The target is a VOC domain-containing protein from Sphingomonadaceae, and the sequence shown may be only one domain of it. VOC proteins share a fold that many metal-dependent enzymes use. The binder is a nanobody of 118 residues. Every structure and every verdict below was computed; no binding was measured.

Target sequence: MARYGALLGLSNWKRMDTDYVGRYRDSQGRIANRNAFAPWGAIHLEMIEPGVGDGNAKEWLRTRGEGIFHVGVATDDVRDRPLEADVIFEVLSQRQPDGSTAIVHLDTVTALGFFVELTWRPMAQRLDDWVRSAID

Starting nanobody sequence: QVQLVESGGGLVQPGGSLRLSCVDSRSISDYDSMNWYRQAPGKERELVAALITGEPPYYADSVKGRFTISRDNAKNTVYLQMRDLKPEDTAVYYCNLREYFDIGNSPWGQGTQVTVSS

Residues are numbered sequentially along each chain, not by an antibody scheme.

The target site combined three surfaces. Its strands supplied Met16 to Val21, Arg23, Gln28 to Arg30, Arg34 and Trp120. A loop supplied Leu92 to Arg95 and Gly99. Its helices supplied Pro122, Met123, Arg126, Leu127 and Trp130. The site was therefore rich in arginine, with greasy patches between the charges.

In the starting model, the binder's CDR1 and CDR2 covered the loop and the nearby strands, while its CDR3 reached the helices. The starting nanobody was the first template, the design against which each mutant was compared.

## P56R

This mutant replaced Pro56 in CDR2 with arginine. In the template, the backbone of Pro56 hydrogen-bonded to target Gln28.

Verdict on the P56R mutant: a predicted equivalent binder, so the template stayed as it was. Arg56 made the same backbone hydrogen bond to Gln28. Because that bond did not depend on the side chain, exchanging the side chain probably mattered little.

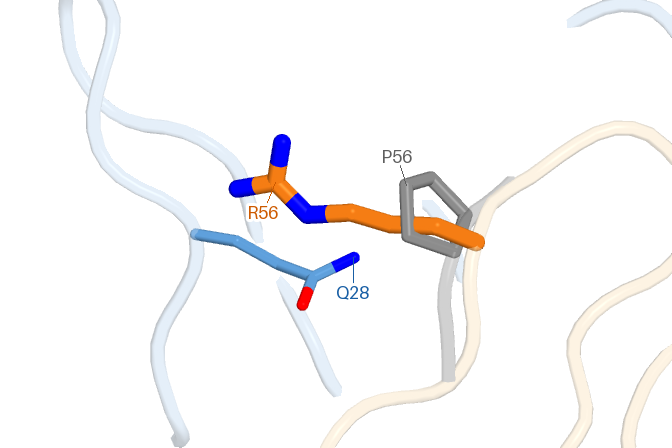
P56R beside target Gln28, with the old side chain in gray, the new one in orange and the target residue in blue. These views use one predicted model apiece and draw its polar contacts as dashes; a bond that most other predictions lack is treated as absent in the text.

## R98Y

Here Arg98 in CDR3 became tyrosine. The arginine side chain had hydrogen-bonded to the backbone of target Asp19.

Carrying R98Y, the binder was expected to attach with equal firmness, and the template was kept. Tyr98 only grazed Asp19, Ser93 and Gln94, but the binder's Tyr37 gained a hydrogen bond to the backbone of Asp19. That new bond may have made up for the lost one.

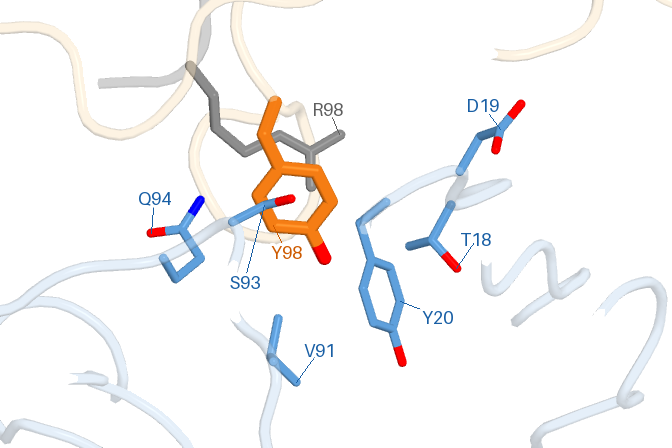
R98Y, with the old binder laid onto the new pose, near target Thr18, Asp19, Tyr20, Val91, Ser93 and Gln94.

## D32H/Y58N

Two changes came together: Asp32 in CDR1 to histidine and Tyr58 in CDR2 to asparagine. Asp32 had rested against target Gln94 and Arg95, and its side chain had hydrogen-bonded to the backbone of Arg95. Tyr58 had lain against Val21, Gln28 and Gly29.

So, the D32H/Y58N mutant versus the template: the mutant was predicted to bind more weakly, and it was dropped. His32 still lay against Gln94 and Arg95 but lost the hydrogen bond, and Asn58 made only slight contact with Gln28. The hydrogen bonds from Pro56 to Gln28 and from Arg98 to Asp19 also disappeared. New packing by Leu47 on Val21, and by Tyr100 on Arg95 and Gln96, evidently did not compensate. Asparagine offers less surface than tyrosine, which may have contributed, but the two changes were not separated.

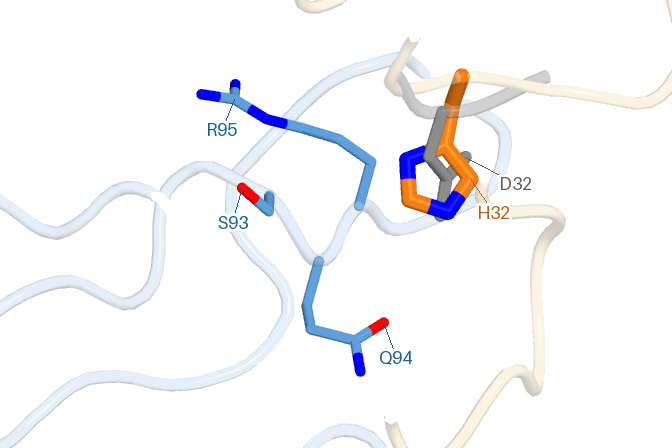
The D32H change near target Ser93, Gln94 and Arg95.

## E55S/R98Q

This mutant changed Glu55 in CDR2 to serine and Arg98 to glutamine. Glu55 had formed salt bridges with target Arg23 and Arg95 and rested on Leu92, although target Glu90 sat close by with the same charge. Arg98 had held the backbone of Asp19.

Evaluated as a pair, E55S/R98Q gave a binder predicted to be far weaker than the template, which stayed in place. The model found no reliable placement, so no new contacts could be read. Serine has no charge to offer the two arginines, a likely part of the loss, though R98Q may have shared in it.

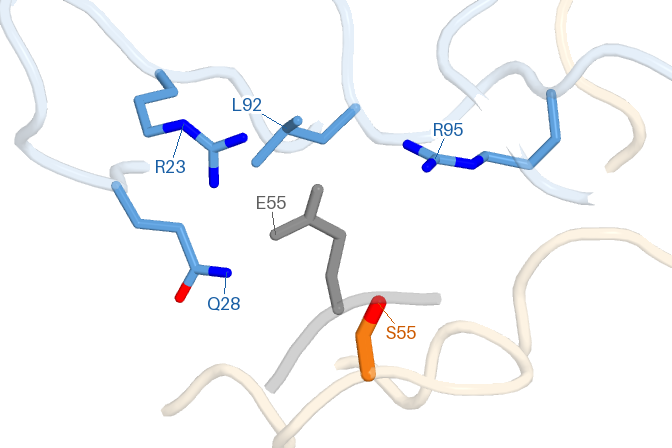
The E55S change, with the mutant laid onto the earlier design's pose, near target Arg23, Gln28, Leu92 and Arg95.

## D32N/A50L

Asp32 became asparagine and Ala50 in CDR2 became leucine. Asp32 had touched Gln94 and Arg95 and hydrogen-bonded to the backbone of Arg95, while Ala50 had made only light contact with Val21.

D32N/A50L against the template: a large predicted advantage to the template, which was retained. Again the modelled pose was too uncertain to interpret. Asparagine lacks aspartate's negative charge and leucine is bulkier than alanine; either could have hurt, and this mutant cannot say which.

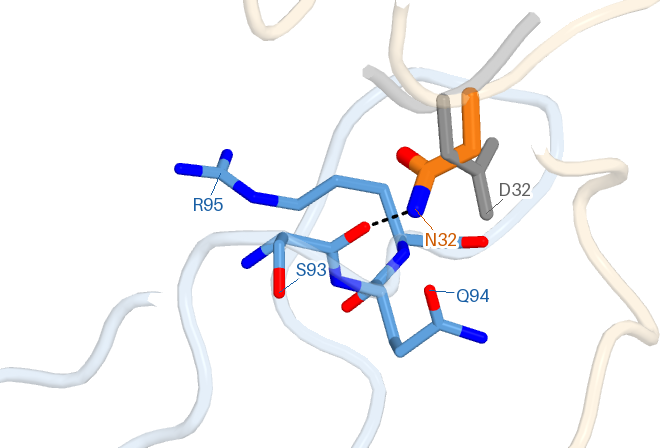
The D32N change near target Ser93, Gln94 and Arg95.

## Y100F/D102V

Two CDR3 residues changed: Tyr100 to phenylalanine and Asp102 to valine. Tyr100 had lightly brushed target Arg95, Gln96, Pro97 and Arg126. The backbone of Asp102 had hydrogen-bonded to Gln94.

Verdict on the Y100F/D102V mutant: a predicted equivalent binder, and neither change was carried forward. Phe100 settled against Trp120, Met123 and Arg126, while Val102 kept no steady contact. The added aromatic packing may have balanced the lost backbone bond.

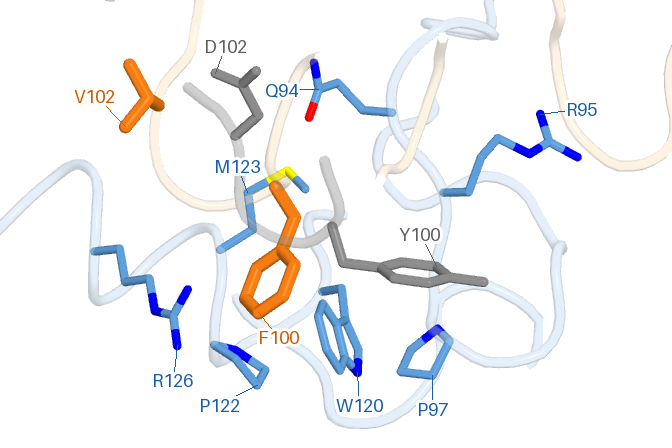
Y100F/D102V near target Gln94, Arg95, Pro97, Trp120, Pro122, Met123 and Arg126.

## E55G

This mutant changed Glu55 alone, to glycine. The template's glutamate formed salt bridges with Arg23 and Arg95 and lay on Leu92.

Carrying E55G, the binder was expected to attach far less firmly, so the template remained. No dependable pose emerged. With nothing else altered, the loss can be assigned to this position. Glycine has no side chain with which to answer the arginines' positive charge, the likeliest reason.

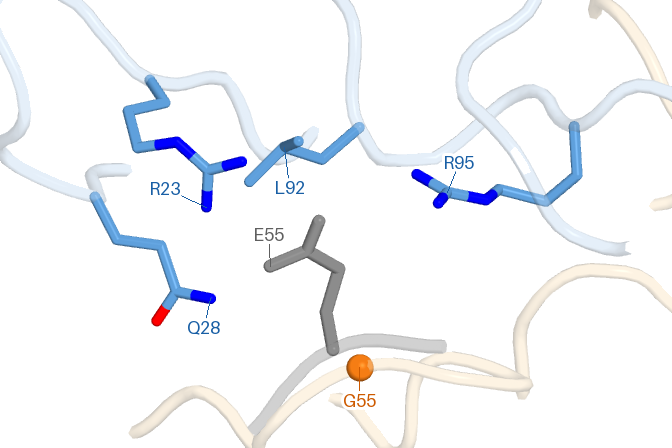
E55G, with the mutant laid onto the earlier design's pose, near target Arg23, Gln28, Leu92 and Arg95.

## I52E

Ile52 in CDR2 became glutamate. The isoleucine had rested against target Val21, Leu92 and Arg95.

So, the I52E mutant versus the template: the mutant was predicted to bind more weakly, and it was set aside. Glu52 still lay against Val21 and Leu92, now with Ser93 instead of Arg95. Tyr37 gained a hydrogen bond to the backbone of Asp19, but Asp32 lost its bond to the backbone of Arg95. A charged side chain is probably a poor partner for greasy valine and leucine.

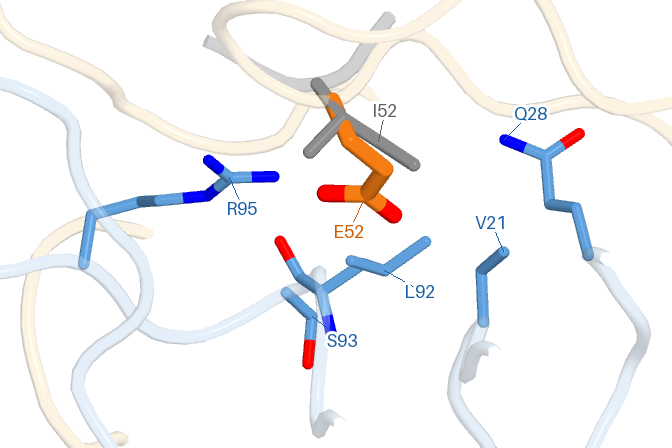
I52E near target Val21, Gln28, Leu92, Ser93 and Arg95.

## E55Y/D102H

Glu55 became tyrosine and Asp102 became histidine. Glu55 had made the salt bridges to Arg23 and Arg95 and touched Leu92; the backbone of Asp102 had bonded to Gln94.

Evaluated together, E55Y/D102H gave a binder predicted to be weaker than the template, which was kept. Tyr55 hydrogen-bonded to Arg23 and Gln28 and still covered Leu92, while His102 merely skimmed Gln94. Asn105 gained packing on Met16 and a hydrogen bond to the backbone of Asp17, but Pro56 lost its bond to Gln28 and Ile103 its contact with Met16. Neutral tyrosine cannot replace a salt bridge, which may explain part of the drop.

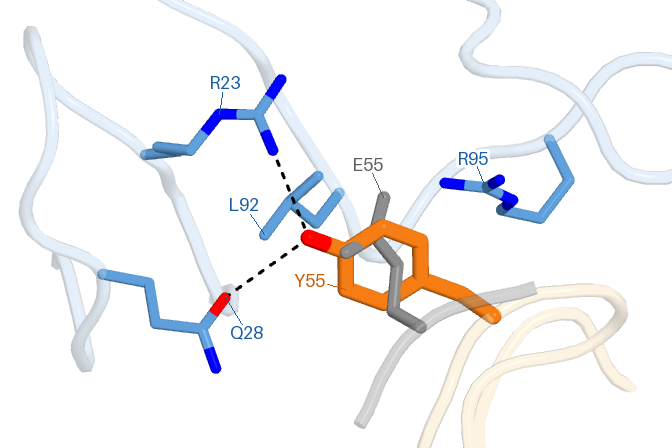
The E55Y change near target Arg23, Gln28, Leu92 and Arg95.

## S106G

Ser106, near the end of CDR3, became glycine. The serine had no lasting contact with the target.

S106G against the template: predicted advantage to the mutant, which became the new template. Gly106 did not touch the target steadily either. Its neighbor Asn105, however, gained side-chain hydrogen bonds to the backbones of Asp17 and Asp19 and packed against Thr18. Glycine is more flexible than serine, so it may have let Asn105 settle there.

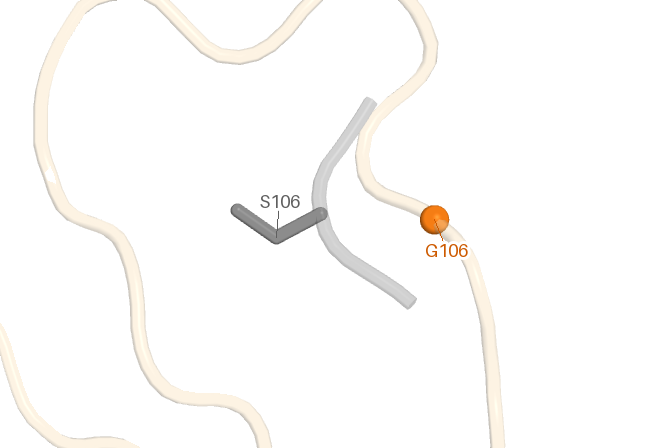
S106G, with the old binder laid onto the new pose; no target residue is close enough to be drawn.

## D32P/R98K

On the S106G template, Asp32 became proline and Arg98 became lysine. Asp32 had touched Arg95 and hydrogen-bonded to its backbone, and Arg98 had bonded to the backbone of Asp19.

Verdict on the D32P/R98K mutant: a predicted equivalent binder, so the S106G design remained the template. Pro32 kept only the packing on Arg95. Lys98, still positively charged, kept the bond to Asp19. The backbone of Asp102 gained a bond to Gln94, but Asn105 lost its hydrogen bonds and its contact with Thr18. These contacts alone do not explain why the prediction held level.

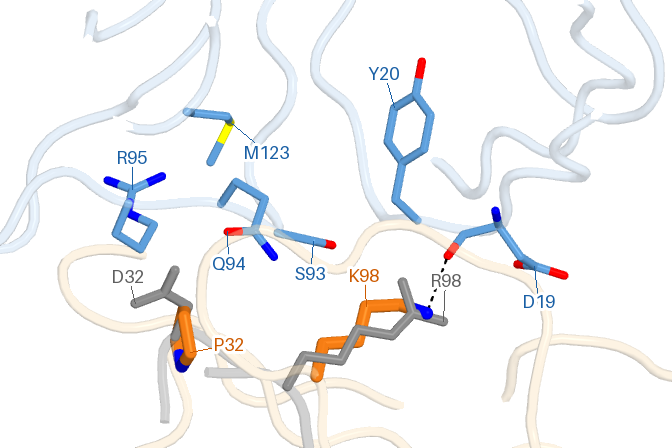
D32P/R98K near target Asp19, Tyr20, Ser93, Gln94, Arg95 and Met123.

## D32W/E55V

Asp32 became tryptophan and Glu55 became valine. Asp32 had contacted Arg95 by packing and a hydrogen bond, while Glu55 had bridged Arg23 and Arg95 and rested on Leu92.

Carrying D32W/E55V, the binder was expected to attach less firmly, and the template did not change. Trp32 spread over Arg95 and Pro97, but Val55 only brushed Leu92 and Arg95. Ile52 gained contact with Ser93; Ser33 lost its own there, Pro56 its bond to Gln28 and Asn105 its packing on Thr18. Uncharged valine cannot pair with the arginines, a plausible contributor, though the changes were tested only together.

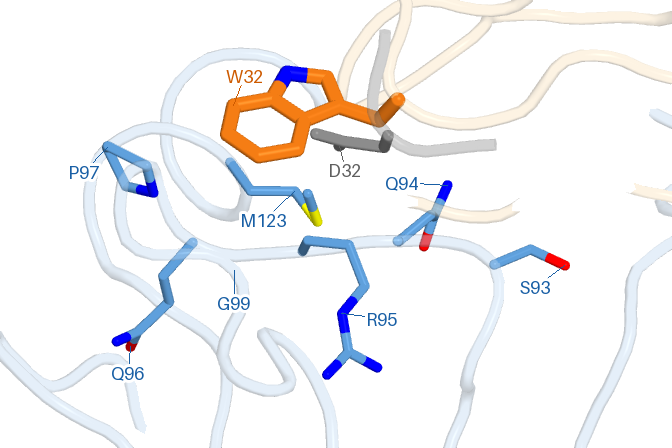
The D32W change near target Ser93, Gln94, Arg95, Gln96, Pro97, Gly99 and Met123.

## E55T/N105S

Glu55 became threonine and Asn105 became serine. Glu55 had its two salt bridges and its contact with Leu92. Asn105 had hydrogen-bonded to the backbones of Asp17 and Asp19 and packed on Thr18 and Asp19.

So, the E55T/N105S mutant versus the template: the mutant was predicted to bind far more weakly, and it was discarded. No trustworthy pose was available to show what replaced the old contacts. Threonine, like the other neutral residues tried at 55, could not supply the negative charge; the share due to N105S is unknown.

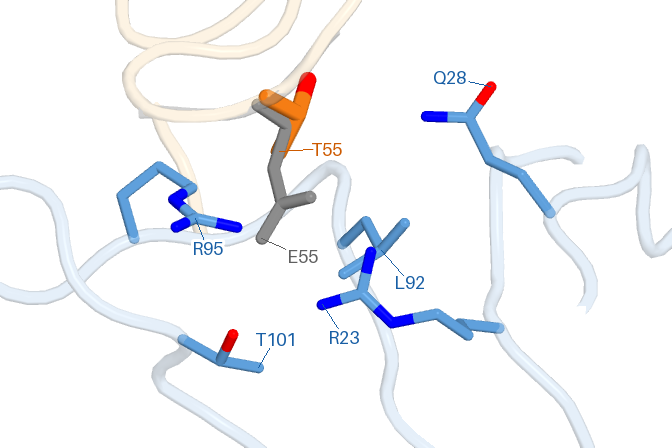
The E55T change, with the mutant laid onto the earlier design's pose, near target Arg23, Gln28, Leu92, Arg95 and Thr101.

## Y100W/D102V

Tyr100 became tryptophan and Asp102 became valine. In the template, Tyr100 had only light contact with Gln94, Met123 and Arg126, and Asp102 had little with Gln94.

Evaluated as a pair, Y100W/D102V gave a binder predicted to be stronger than the template, and both changes were carried forward. Trp100 packed against Trp120, Pro122, Met123 and Arg126. Val102 found no steady contact, and Ser33 gained a hydrogen bond to the backbone of Ser93. Tryptophan's large aromatic surface suits this mostly greasy patch, a likely source of the gain, although D102V was not tested apart from it.

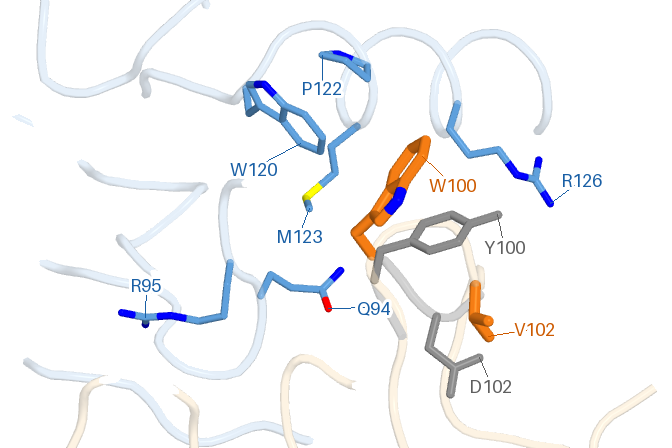
Y100W/D102V near target Gln94, Arg95, Trp120, Pro122, Met123 and Arg126.

## T53S/N105D

Thr53 in CDR2 became serine and Asn105 became aspartate. The backbone of Thr53 had hydrogen-bonded to Arg95. Asn105 had bonded to the backbone of Asp17 and packed on Thr18 and Asp19.

T53S/N105D against the template: predicted advantage to the template, which was retained. Ser53 kept its backbone bond, but Asp105 made only slight contact with Asp17, and Ser33 lost its bond to Ser93. A negative side chain near Asp17 and Asp19 was probably unwelcome.

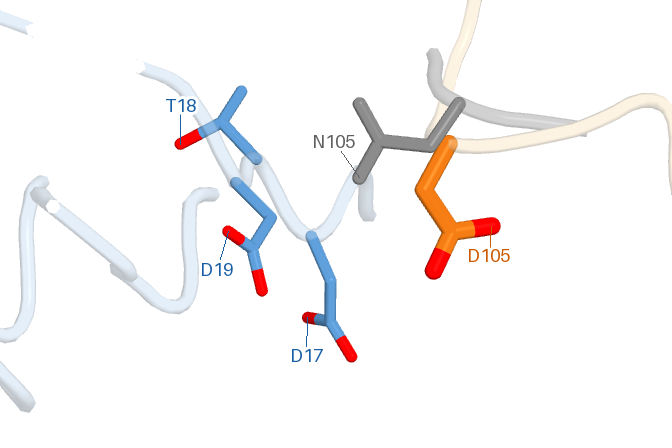
The N105D change near target Asp17, Thr18 and Asp19.

## P57V/E99T

Pro57 in CDR2 became valine and Glu99 in CDR3 became threonine. Pro57 had lightly touched Gln28, and Glu99 had done the same with Gln94.

Verdict on the P57V/E99T mutant: a predicted improved binder, and it became the new template. Val57 still made only light contact with Gln28. The backbones of Thr99 and Val102 both gained hydrogen bonds to Gln94. The changes may have helped indirectly, by altering how CDR3 lay, but their separate shares are unknown.

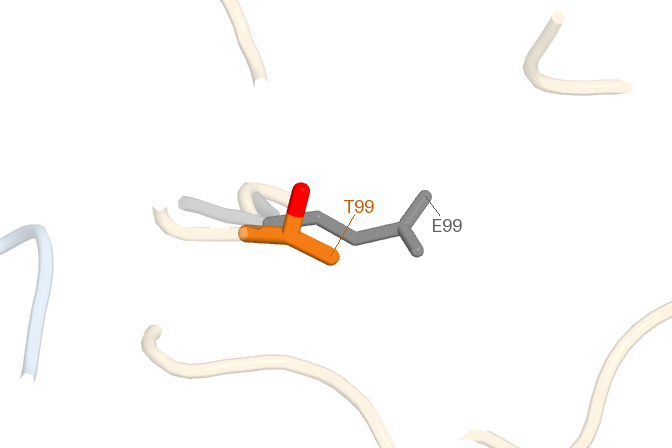
The E99T change; no target residue is close enough to be drawn.

## S33Y/I103R

Ser33 in CDR1 became tyrosine and Ile103 in CDR3 became arginine. Ser33 had packed on Ser93 and hydrogen-bonded to its backbone. Ile103 had rested against Arg126, Leu127 and Trp130.

Carrying S33Y/I103R, the binder was expected to attach far less firmly, and the template stood. The modelled pose was too unsure to yield contacts. Placing a positive arginine near Arg126, where a greasy residue had been, is a likely problem, but the larger Tyr33 may also have contributed.

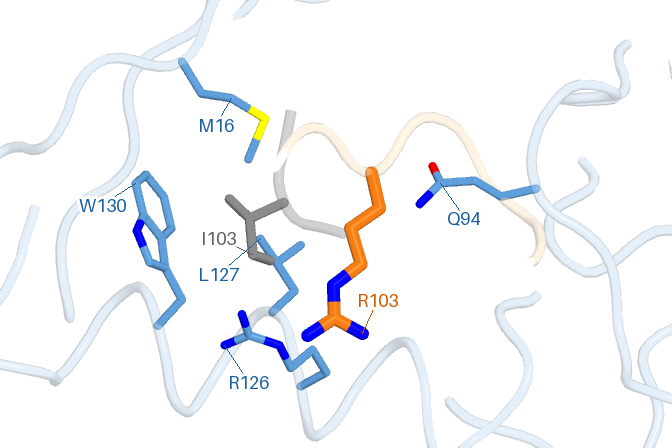
The I103R change, with the mutant laid onto the earlier design's pose, near target Met16, Gln94, Arg126, Leu127 and Trp130.

## The best design

The overall best was the P57V/E99T mutant, which also carried S106G and Y100W/D102V. It was predicted to bind far more strongly than the starting nanobody.

Final nanobody sequence: QVQLVESGGGLVQPGGSLRLSCVDSRSISDYDSMNWYRQAPGKERELVAALITGEPVYYADSVKGRFTISRDNAKNTVYLQMRDLKPEDTAVYYCNLRTWFVIGNGPWGQGTQVTVSS

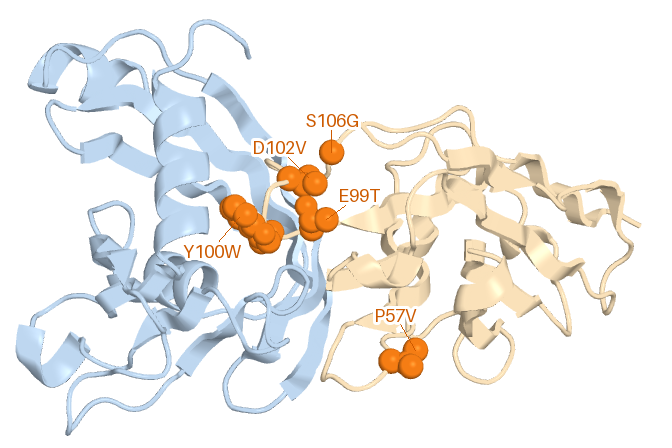
The whole final complex, with the target in pale blue, the binder in pale orange and the side chains that differ from the start as orange spheres.

## What this target wants from a binder

The predictions most clearly favor a negative charge at binder position 55, facing target Arg23 and Arg95. Glycine alone there was costly, and every mutant with serine, tyrosine, valine or threonine also fell, though each of those carried a second change. Position 52 favors a greasy side chain against Val21 and Leu92, and glutamate is best avoided.

On the helix side, position 100 favors a broad aromatic residue. Tryptophan came with a gain and phenylalanine with a tie, both alongside D102V. Position 103 appears to favor a greasy residue, and arginine near Arg126 looks risky. Asparagine at 105 seems to suit the stretch from Asp17 to Asp19, where aspartate looks unfavorable, while glycine at 106 was favored on its own.

Other positions gave more freedom or less certainty. Arg98 could become tyrosine or, alongside D32P, lysine without predicted loss. At position 56 the backbone bond to Gln28 mattered more than the side chain. Aspartate at 32 is a reasonable default, but its replacements gave mixed results and were never tested alone.